How does a small protein grip a helical surface that is greasy in the middle and charged around the edge? Covering leucines and a phenylalanine releases ordered water, but any nearby lysine or carboxylate that gets covered too needs a new polar partner. This is the problem posed by our site on the bacterial ribonuclease VapC. The structures and binding effects described here, however plausible, are computed predictions and not measurements.

The target sequence: MEFTRMNVTALLDTGFLLAVLNADDKWHTACVKALLAEPKPILPDVVLPELAYMILRKGNHKILLSFLSSILNGELKIEKSTDEDLARTAEILEKYADSRIDFVDCVIAAMAERLNIQRIMTIDHRHFRLFQPKHCSYFVIIP

The starting design, a 68-residue minibinder: NSLLEELEELLRRMPRPSSARAVRAFLKPALEWANRGRDDDDDDDEEETEGSRRVRETVIEALEELAQ

Here is the predicted structure of the unmutated complex.
């Protein structure tokens, strides 16, 4: 049933995943616990360039290669953005222009609307709380 | 390398481990992050660094919470 599937699916963002990767991050324990409890976390494709940049800047190439190997082994599902997501992203950017919301966050919100996903895994709680999604009353922010 | 194998085995033993796959995806890169800056290949994986200990402790703590 699609309702049951949507209740157990969550979209990951970059900051959440950086916290999982870096044991020195103050959010590390909370994000690892949340990820372990999450039945079906999904990685939006637009997160990959931002995540790769941050892994190289704060870590190194070996870490990035290990992460890419995990994706290639099918251990983390990637969801591709669509032209519909980009069109909706433009509307969201315009609606929240004064809030200086990040482009990747807007795409994640659009993707969540298209896929009927309510759960967002992020440490940027302020921005995702500002969104007024069309498909549900509010995003559930994890952790 | 034996730490990675230990953590992977703990995750496999979860009741309904299908949700653990994403954490397993990050184990190796997280352990490599914990050991970043070690500059020779004779840094053996046998001795646990402080960062590697934090990864292990976090995974064990998370598993214990889920078991409750």
């Amino acid at each position: 049933m699609e309702f049951t599937r949507m209740n157990v699916t969550a979209l990951l963002d970059t900051g959440f995943l950086l916290a999982v990767l870096n044991a020195d991050d103050k959010w590390h324990t909370a994000c690892v616990k949340a990820l372990l409890a999450e039945p079906k976390p999904i990685l939006p494709d637009v997160v990959l360039p931002e995540l790769a940049y941050m892994i190289l800047r704060k870590g190194n190439h070996k870490i990035l290669l290990s992460f890419l190997s995990s994706i290639l082994n099918g251990e983390l599902k990637i969801e591709k953005s669509t032209d519909e997501d980009l069109a909706r992203t433009a509307e969201i950017l315009e609606k929240y222009a004064d809030s200086r919301i990040d482009f990747v966050d807007c795409v994640i919100a659009a993707m969540a609307e298209r896929l009927n996903i309510q759960r967002i895994m992020t440490i940027d709680h302020r921005h995702f709380r500002l969104f007024q999604p069309k498909h549900c009353s509010y995003f559930v922010i994890i952790p | 390398n034996s730490l990675l194998e230990e953590l992977e085995e703990l995750l496999r033993r979860m009741p309904r481990p299908s949700s653990a796959r994403a954490v397993r995806a990050f184990l190796k890169p997280a352990l490599e992050w914990a050991n970043r800056g070690r500059d020779d290949d004779d840094d053996d994986d046998e001795e646990e660094t402080e960062g590697s200990r934090r990864v292990r402790e976090t995974v064990i703590e998370a598993l214990e919470e889920l078991a409750q």

The binder's second helix lays F26, P29 and W33 across a hydrophobic patch around target L21. Its third helix sets T58 against target H28, T29 and V32, and forms salt bridges from R54 to target D24 and from E61 and E65 to target K33. Each mutant is made from, and compared with, the current lead, which at first is this starting design.

For the mutant with S to G at position 19, binding is predicted to improve. The serine, in the loop before the second helix, only grazes target L35, L36, E38 and P39, whereas the glycine makes a backbone-to-backbone hydrogen bond with target E38. Glycine allows backbone angles that other residues resist, which may let the loop move in. This mutant becomes the current lead.

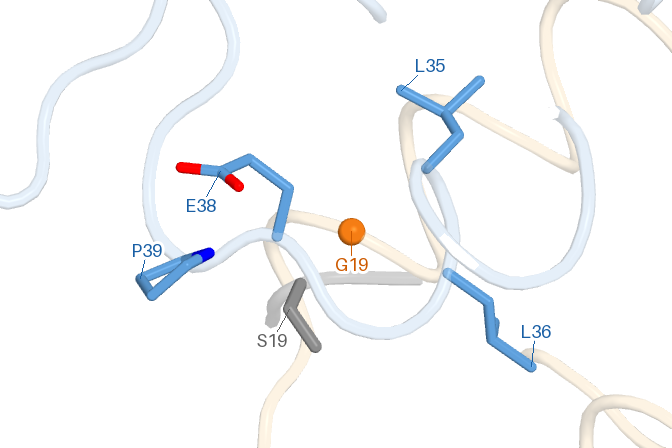
S to G at position 19 beside target L35, L36, E38 and P39, with the old side chain gray, the new one orange and target residues blue. Each close-up shows one of several predicted models, with close polar atoms joined by dashes; some don't hold up in repeat predictions, and the text doesn't count them.

The predicted change in binding for S to P at position 18 with E to D at position 32 is an increase. Binder P18 trades serine's hydrogen bond to the target P39 backbone for packing against target A37 and P39. On the second helix, D32 keeps the contact with target K62 and the hydrogen bond to S66, and adds target I63. The loop also resettles: binder P17 meets target L36 as binder M14 leaves it, and G19 moves its backbone bond from target E38 to L36. Binder K28 loses its packing against target S66. Proline may stiffen the loop usefully, though the two mutations are not separated here. Both join G19 in the current lead.

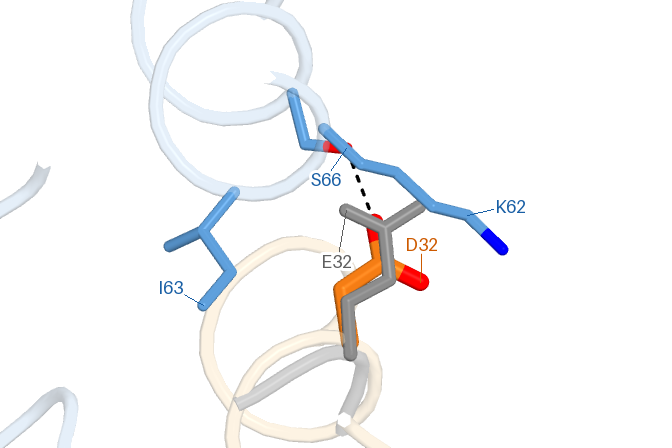
E to D at position 32, with target K62, I63 and S66.

Swap in W to F at position 33 and G to R at position 51, and the binder is predicted to end up much weaker. The smaller ring on the second helix gains target G59 but no longer reaches L18 or I55. On the third helix, R51 forms a salt bridge with target D24, as does binder R36, while the bridge from binder R21 to target E75 disappears. Lost hydrophobic burial may outweigh the new charge pairs, but either mutation could be responsible.

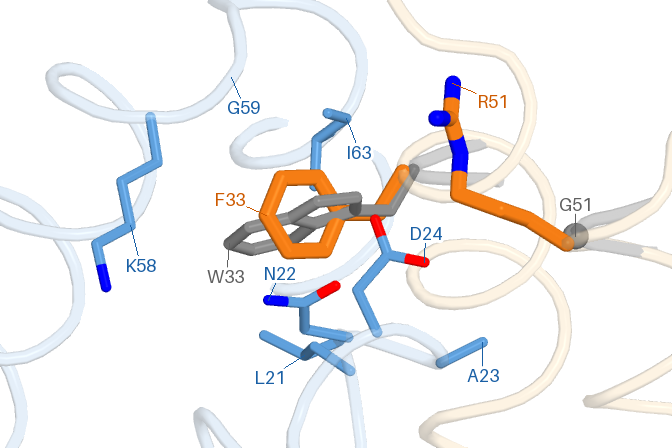
W to F at position 33 and G to R at position 51, with target L21, N22, D24, K58 and I63.

With F to W at position 26, modelled binding deteriorates sharply. The phenylalanine sits among target L17, V20, L21, L35, F67 and L76, and tryptophan keeps all of these except L35. The larger ring probably fits this pocket poorly, so extra hydrophobic surface is no advantage in itself.

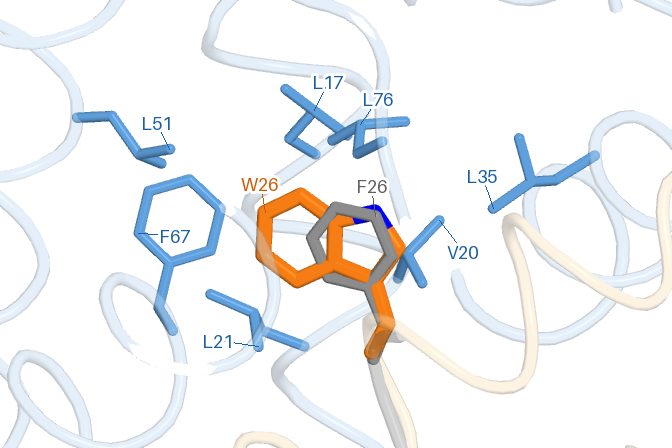
F to W at position 26, among target L17, V20, L21, L35, L51, F67 and L76.

For P to D at position 18, the computed change is a decrease in binding. Aspartate gives up proline's packing against target A37 and P39. Binder P17 leaves target L36, the G19 backbone bond returns to target E38, and binder F26 loses target L35. This single mutation suggests that proline organizes the loop beyond its own contacts.

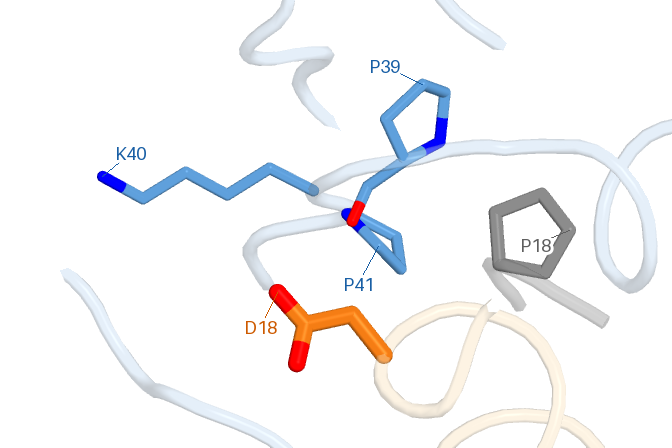
P to D at position 18 near target P39, K40 and P41, with the old binder laid onto the new pose.

Introduce V to M at position 23 and L to Q at position 66, and the design is expected to bind about as well as the current lead. On the second helix, M23 keeps target L36 but loses L35. On the third, Q66 covers target L36 and A37 as leucine did. The hydrogen bond from binder T58 to target T29 also goes, at no evident net cost. Neither mutation is carried forward.

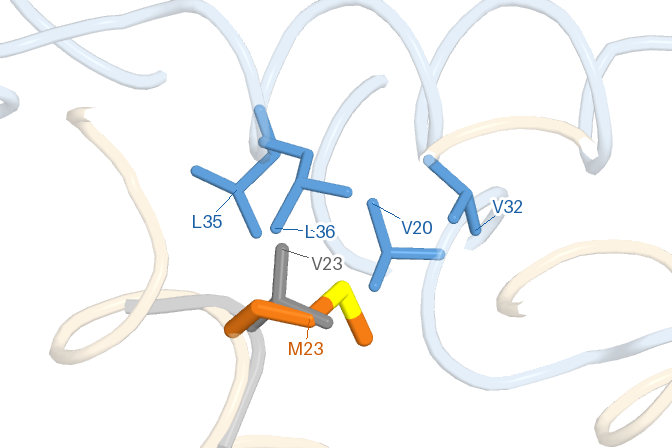
V to M at position 23, with target V20, V32, L35 and L36.

For the mutant with P to D at position 29 and V to N at position 55, predicted binding falls steeply. In the current lead, P29 lies against target L21, S66 and F67, while V55 on the third helix just brushes target A23 and H28. The mutant cannot be placed reliably, so its contacts are unknown. Forcing a carboxylate onto a hydrophobic patch is a plausible cause, though not an isolated one.

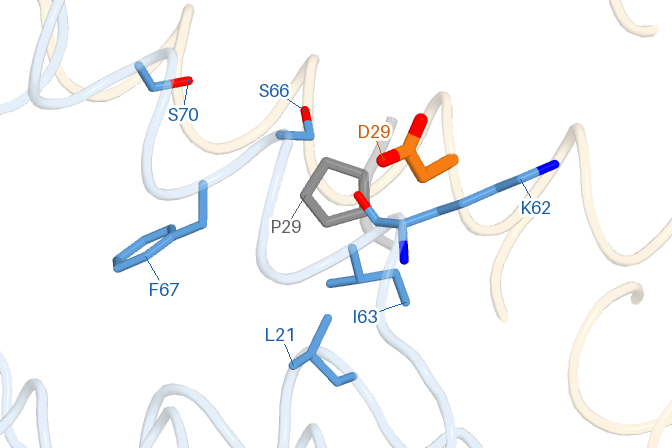
P to D at position 29, with target L21, K62, I63, S66, F67 and S70.

The predicted effect of A to L at position 62 is a large decrease in binding. This third-helix alanine rests against target K33. Leucine adds target V32, but binder E61 loses its packing and salt bridge with K33, and binder T58 loses its hydrogen bond. The added bulk seems to push its neighbors off their partners.

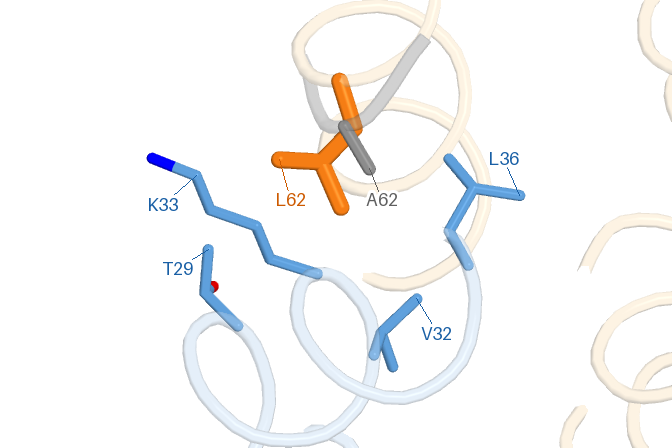
A to L at position 62, with target T29, V32, K33 and L36.

Make the reversion G to S at position 19, and the binder comes out weaker in the prediction. The backbone bond to target L36 vanishes, and serine finds no lasting partner. Binder P17 and P18 lose their packing too, although binder F26 gains target V32 and L36. Again, the loop appears to need glycine to lie against the target.

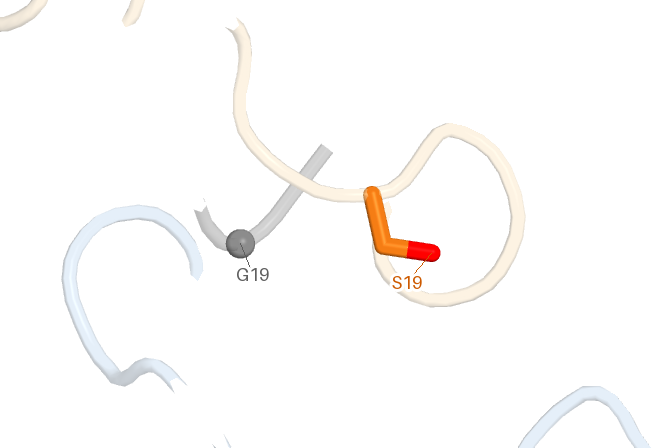
G to S at position 19, with the old binder laid onto the new pose and no target residue near enough to draw.

With G to L at position 51, binding is expected to deteriorate. Glycine hardly reaches target A23, while leucine packs against A23 and D24. Elsewhere, target E75 gains a hydrogen bond from the backbone of binder A25 but loses its salt bridge with binder R21. That bridge also breaks in the mutant carrying R51, so a large side chain here may shift how the binder sits.

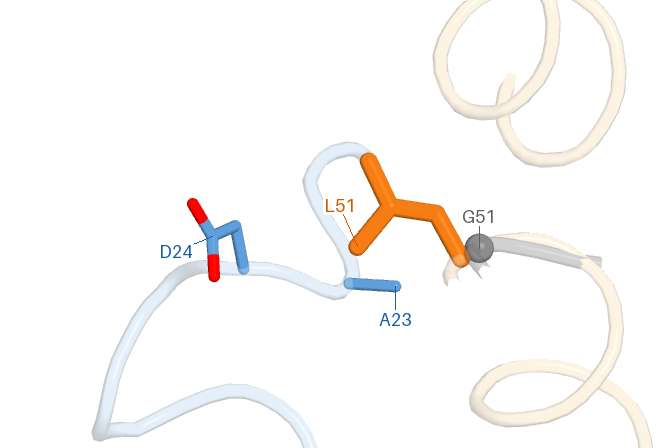
G to L at position 51, with target A23 and D24.

For F to Y at position 26 with E to I at position 61, the computed change in binding is a large drop. No trustworthy pose emerges, so we can only reason from the old contacts. Tyrosine would bring a hydroxyl into the nonpolar pocket, and isoleucine cannot form a salt bridge with target K33. Either could be costly.

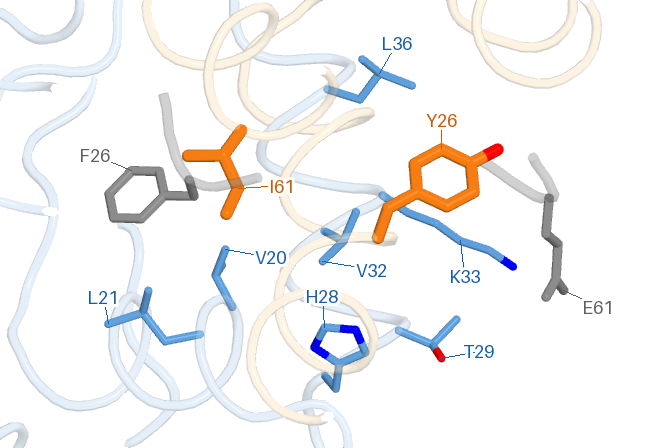
F to Y at position 26 and E to I at position 61, laid onto the earlier design's pose, near target V20, L21, V32 and K33.

Swap in M to S at position 14 and V to M at position 23, and predicted binding ends up much like that of the current lead. Neither residue at loop position 14 holds a contact with the target. Binder M23 exchanges target L35 for V32 while keeping L36, and the T58 hydrogen bond is again lost without an evident penalty. The current lead stays as it is.

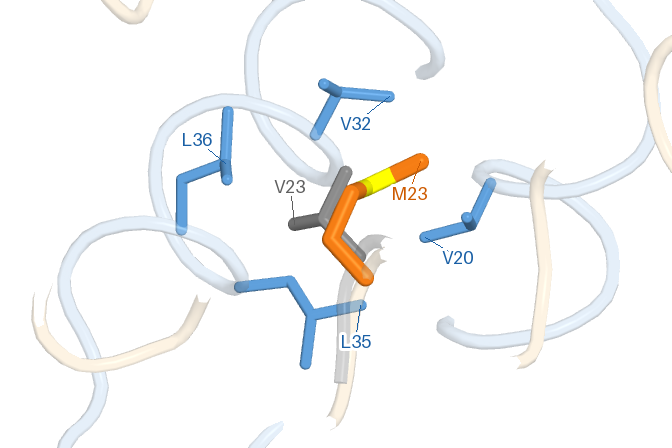
V to M at position 23, beside target V20, V32, L35 and L36.

For the mutant with L to F at position 11, modelled binding worsens. Leucine on the first helix only skims target L36, and phenylalanine packs against it. The contacts do not explain this loss.

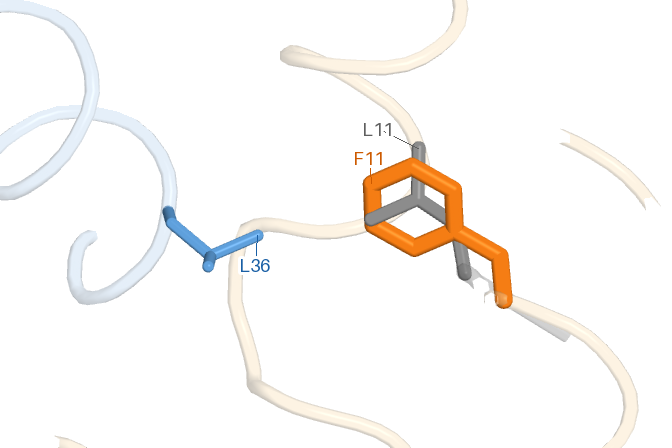
L to F at position 11, with target L36.

The predicted change for V to T at position 55 is a decrease in binding. Threonine is about the size of valine, and it turns a glancing contact with target H28 into a hydrogen bond, while binder R21 loses its bridge to target E75. A new hydrogen bond must repay the cost of stripping water from both partners, and this one may not.

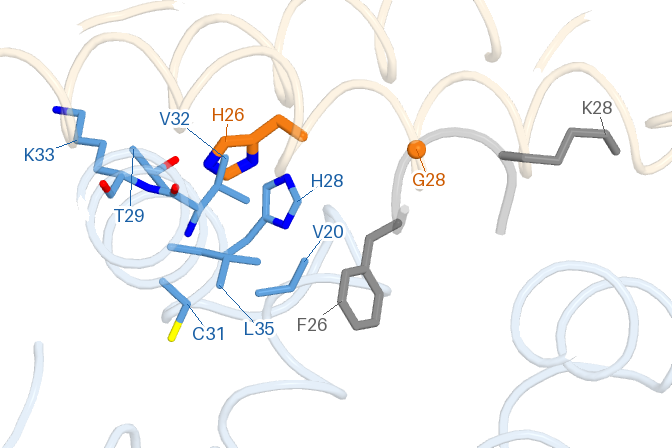
F to H at position 26 and K to G at position 28 are treated next, shown here laid onto the earlier design's pose near target V20, H28, V32 and L35.

Introduce F to H at position 26 and K to G at position 28, a mutant that comes just before the threonine one and is made from the same current lead, and the binder is predicted to be far weaker. Its placement is too uncertain to assign contacts. Histidine is smaller and more polar than the phenylalanine that fills the pocket. Binder K28 scarcely meets target K62 and S66, but glycine there could destabilize the second helix.

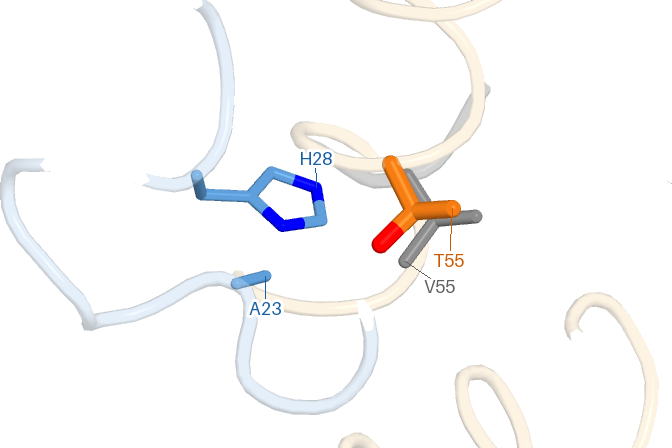
V to T at position 55, with target A23 and H28.

With T to M at position 58, computed binding deteriorates greatly. Methionine still touches target H28 and T29, but loses the packing against V32 and the hydrogen bond to T29. Since both M23 mutants lose that bond harmlessly, the likelier cause is that a long side chain cannot match threonine's compact fit.

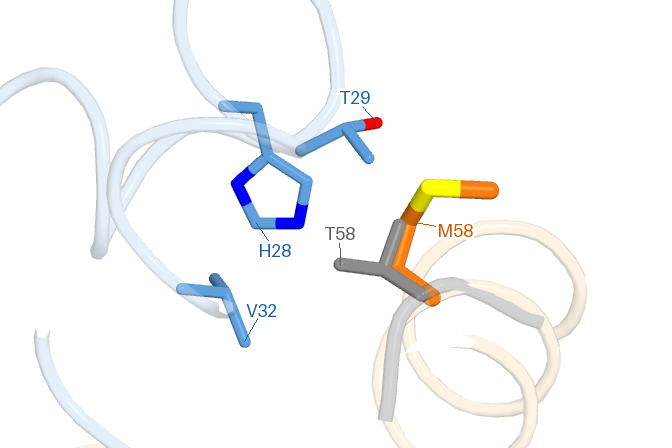
T to M at position 58, with target H28, T29 and V32.

For K to D at position 28 with E to D at position 61, the expected change in binding is a large decrease. Binder position 28 stays at the fringe, near target S66. Binder D61, one methylene shorter than glutamate, loses both packing and salt bridge with target K33, while binder P18 gains target E38. Reach may matter as much as charge, although aspartate also favors helices poorly and either mutation could contribute.

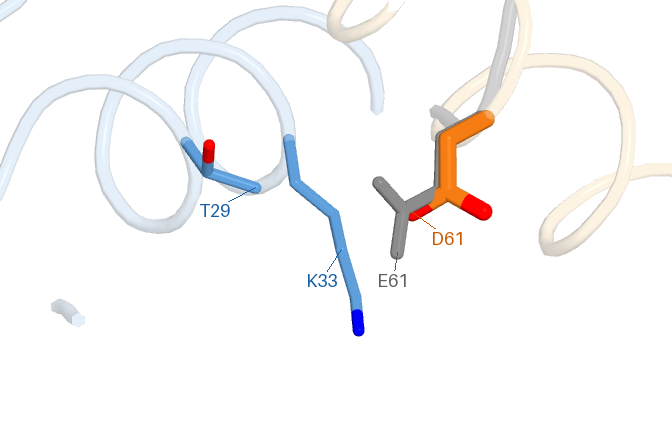
E to D at position 61, with target T29 and K33.

The best design overall carries S to P at position 18, S to G at position 19 and E to D at position 32. It is predicted to bind far better than the start, with a confidently modelled interface.

Its sequence: NSLLEELEELLRRMPRPPGARAVRAFLKPALDWANRGRDDDDDDDEEETEGSRRVRETVIEALEELAQ

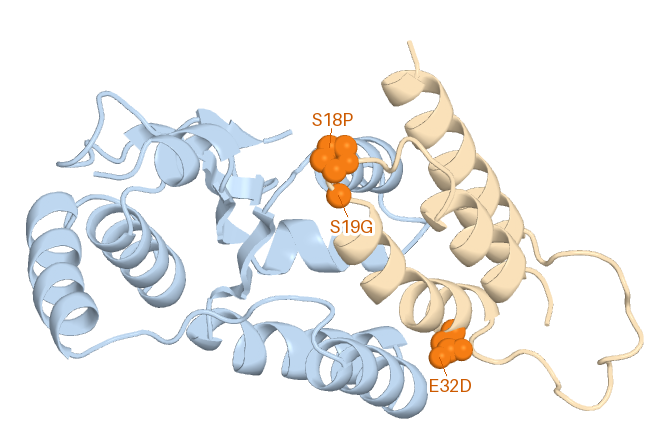
The whole final complex, with the target pale blue, the binder pale orange and the side chains that differ from the start as orange spheres.

The predictions favor a binder that covers the target's hydrophobic patch with F26, P29 and W33, with D32 hydrogen bonding to target S66 at its edge. The evidence is firmest for phenylalanine at position 26, since the other three are changed only in double mutants. In the binder's loop, they favor proline at 18 for packing and glycine at 19 for a backbone bond to target L36. Along the third helix, they favor compact residues (G51, V55, T58 and A62) and a glutamate at 61 long enough to reach target K33, and the designs that fare best also keep binder R21 paired with target E75. Binder positions 14, 23 and 66 tolerate the substitutions tried. What the predictions disfavor is polarity in the hydrophobic center, added bulk where the fit is already close, and new contacts gained at the expense of existing ones.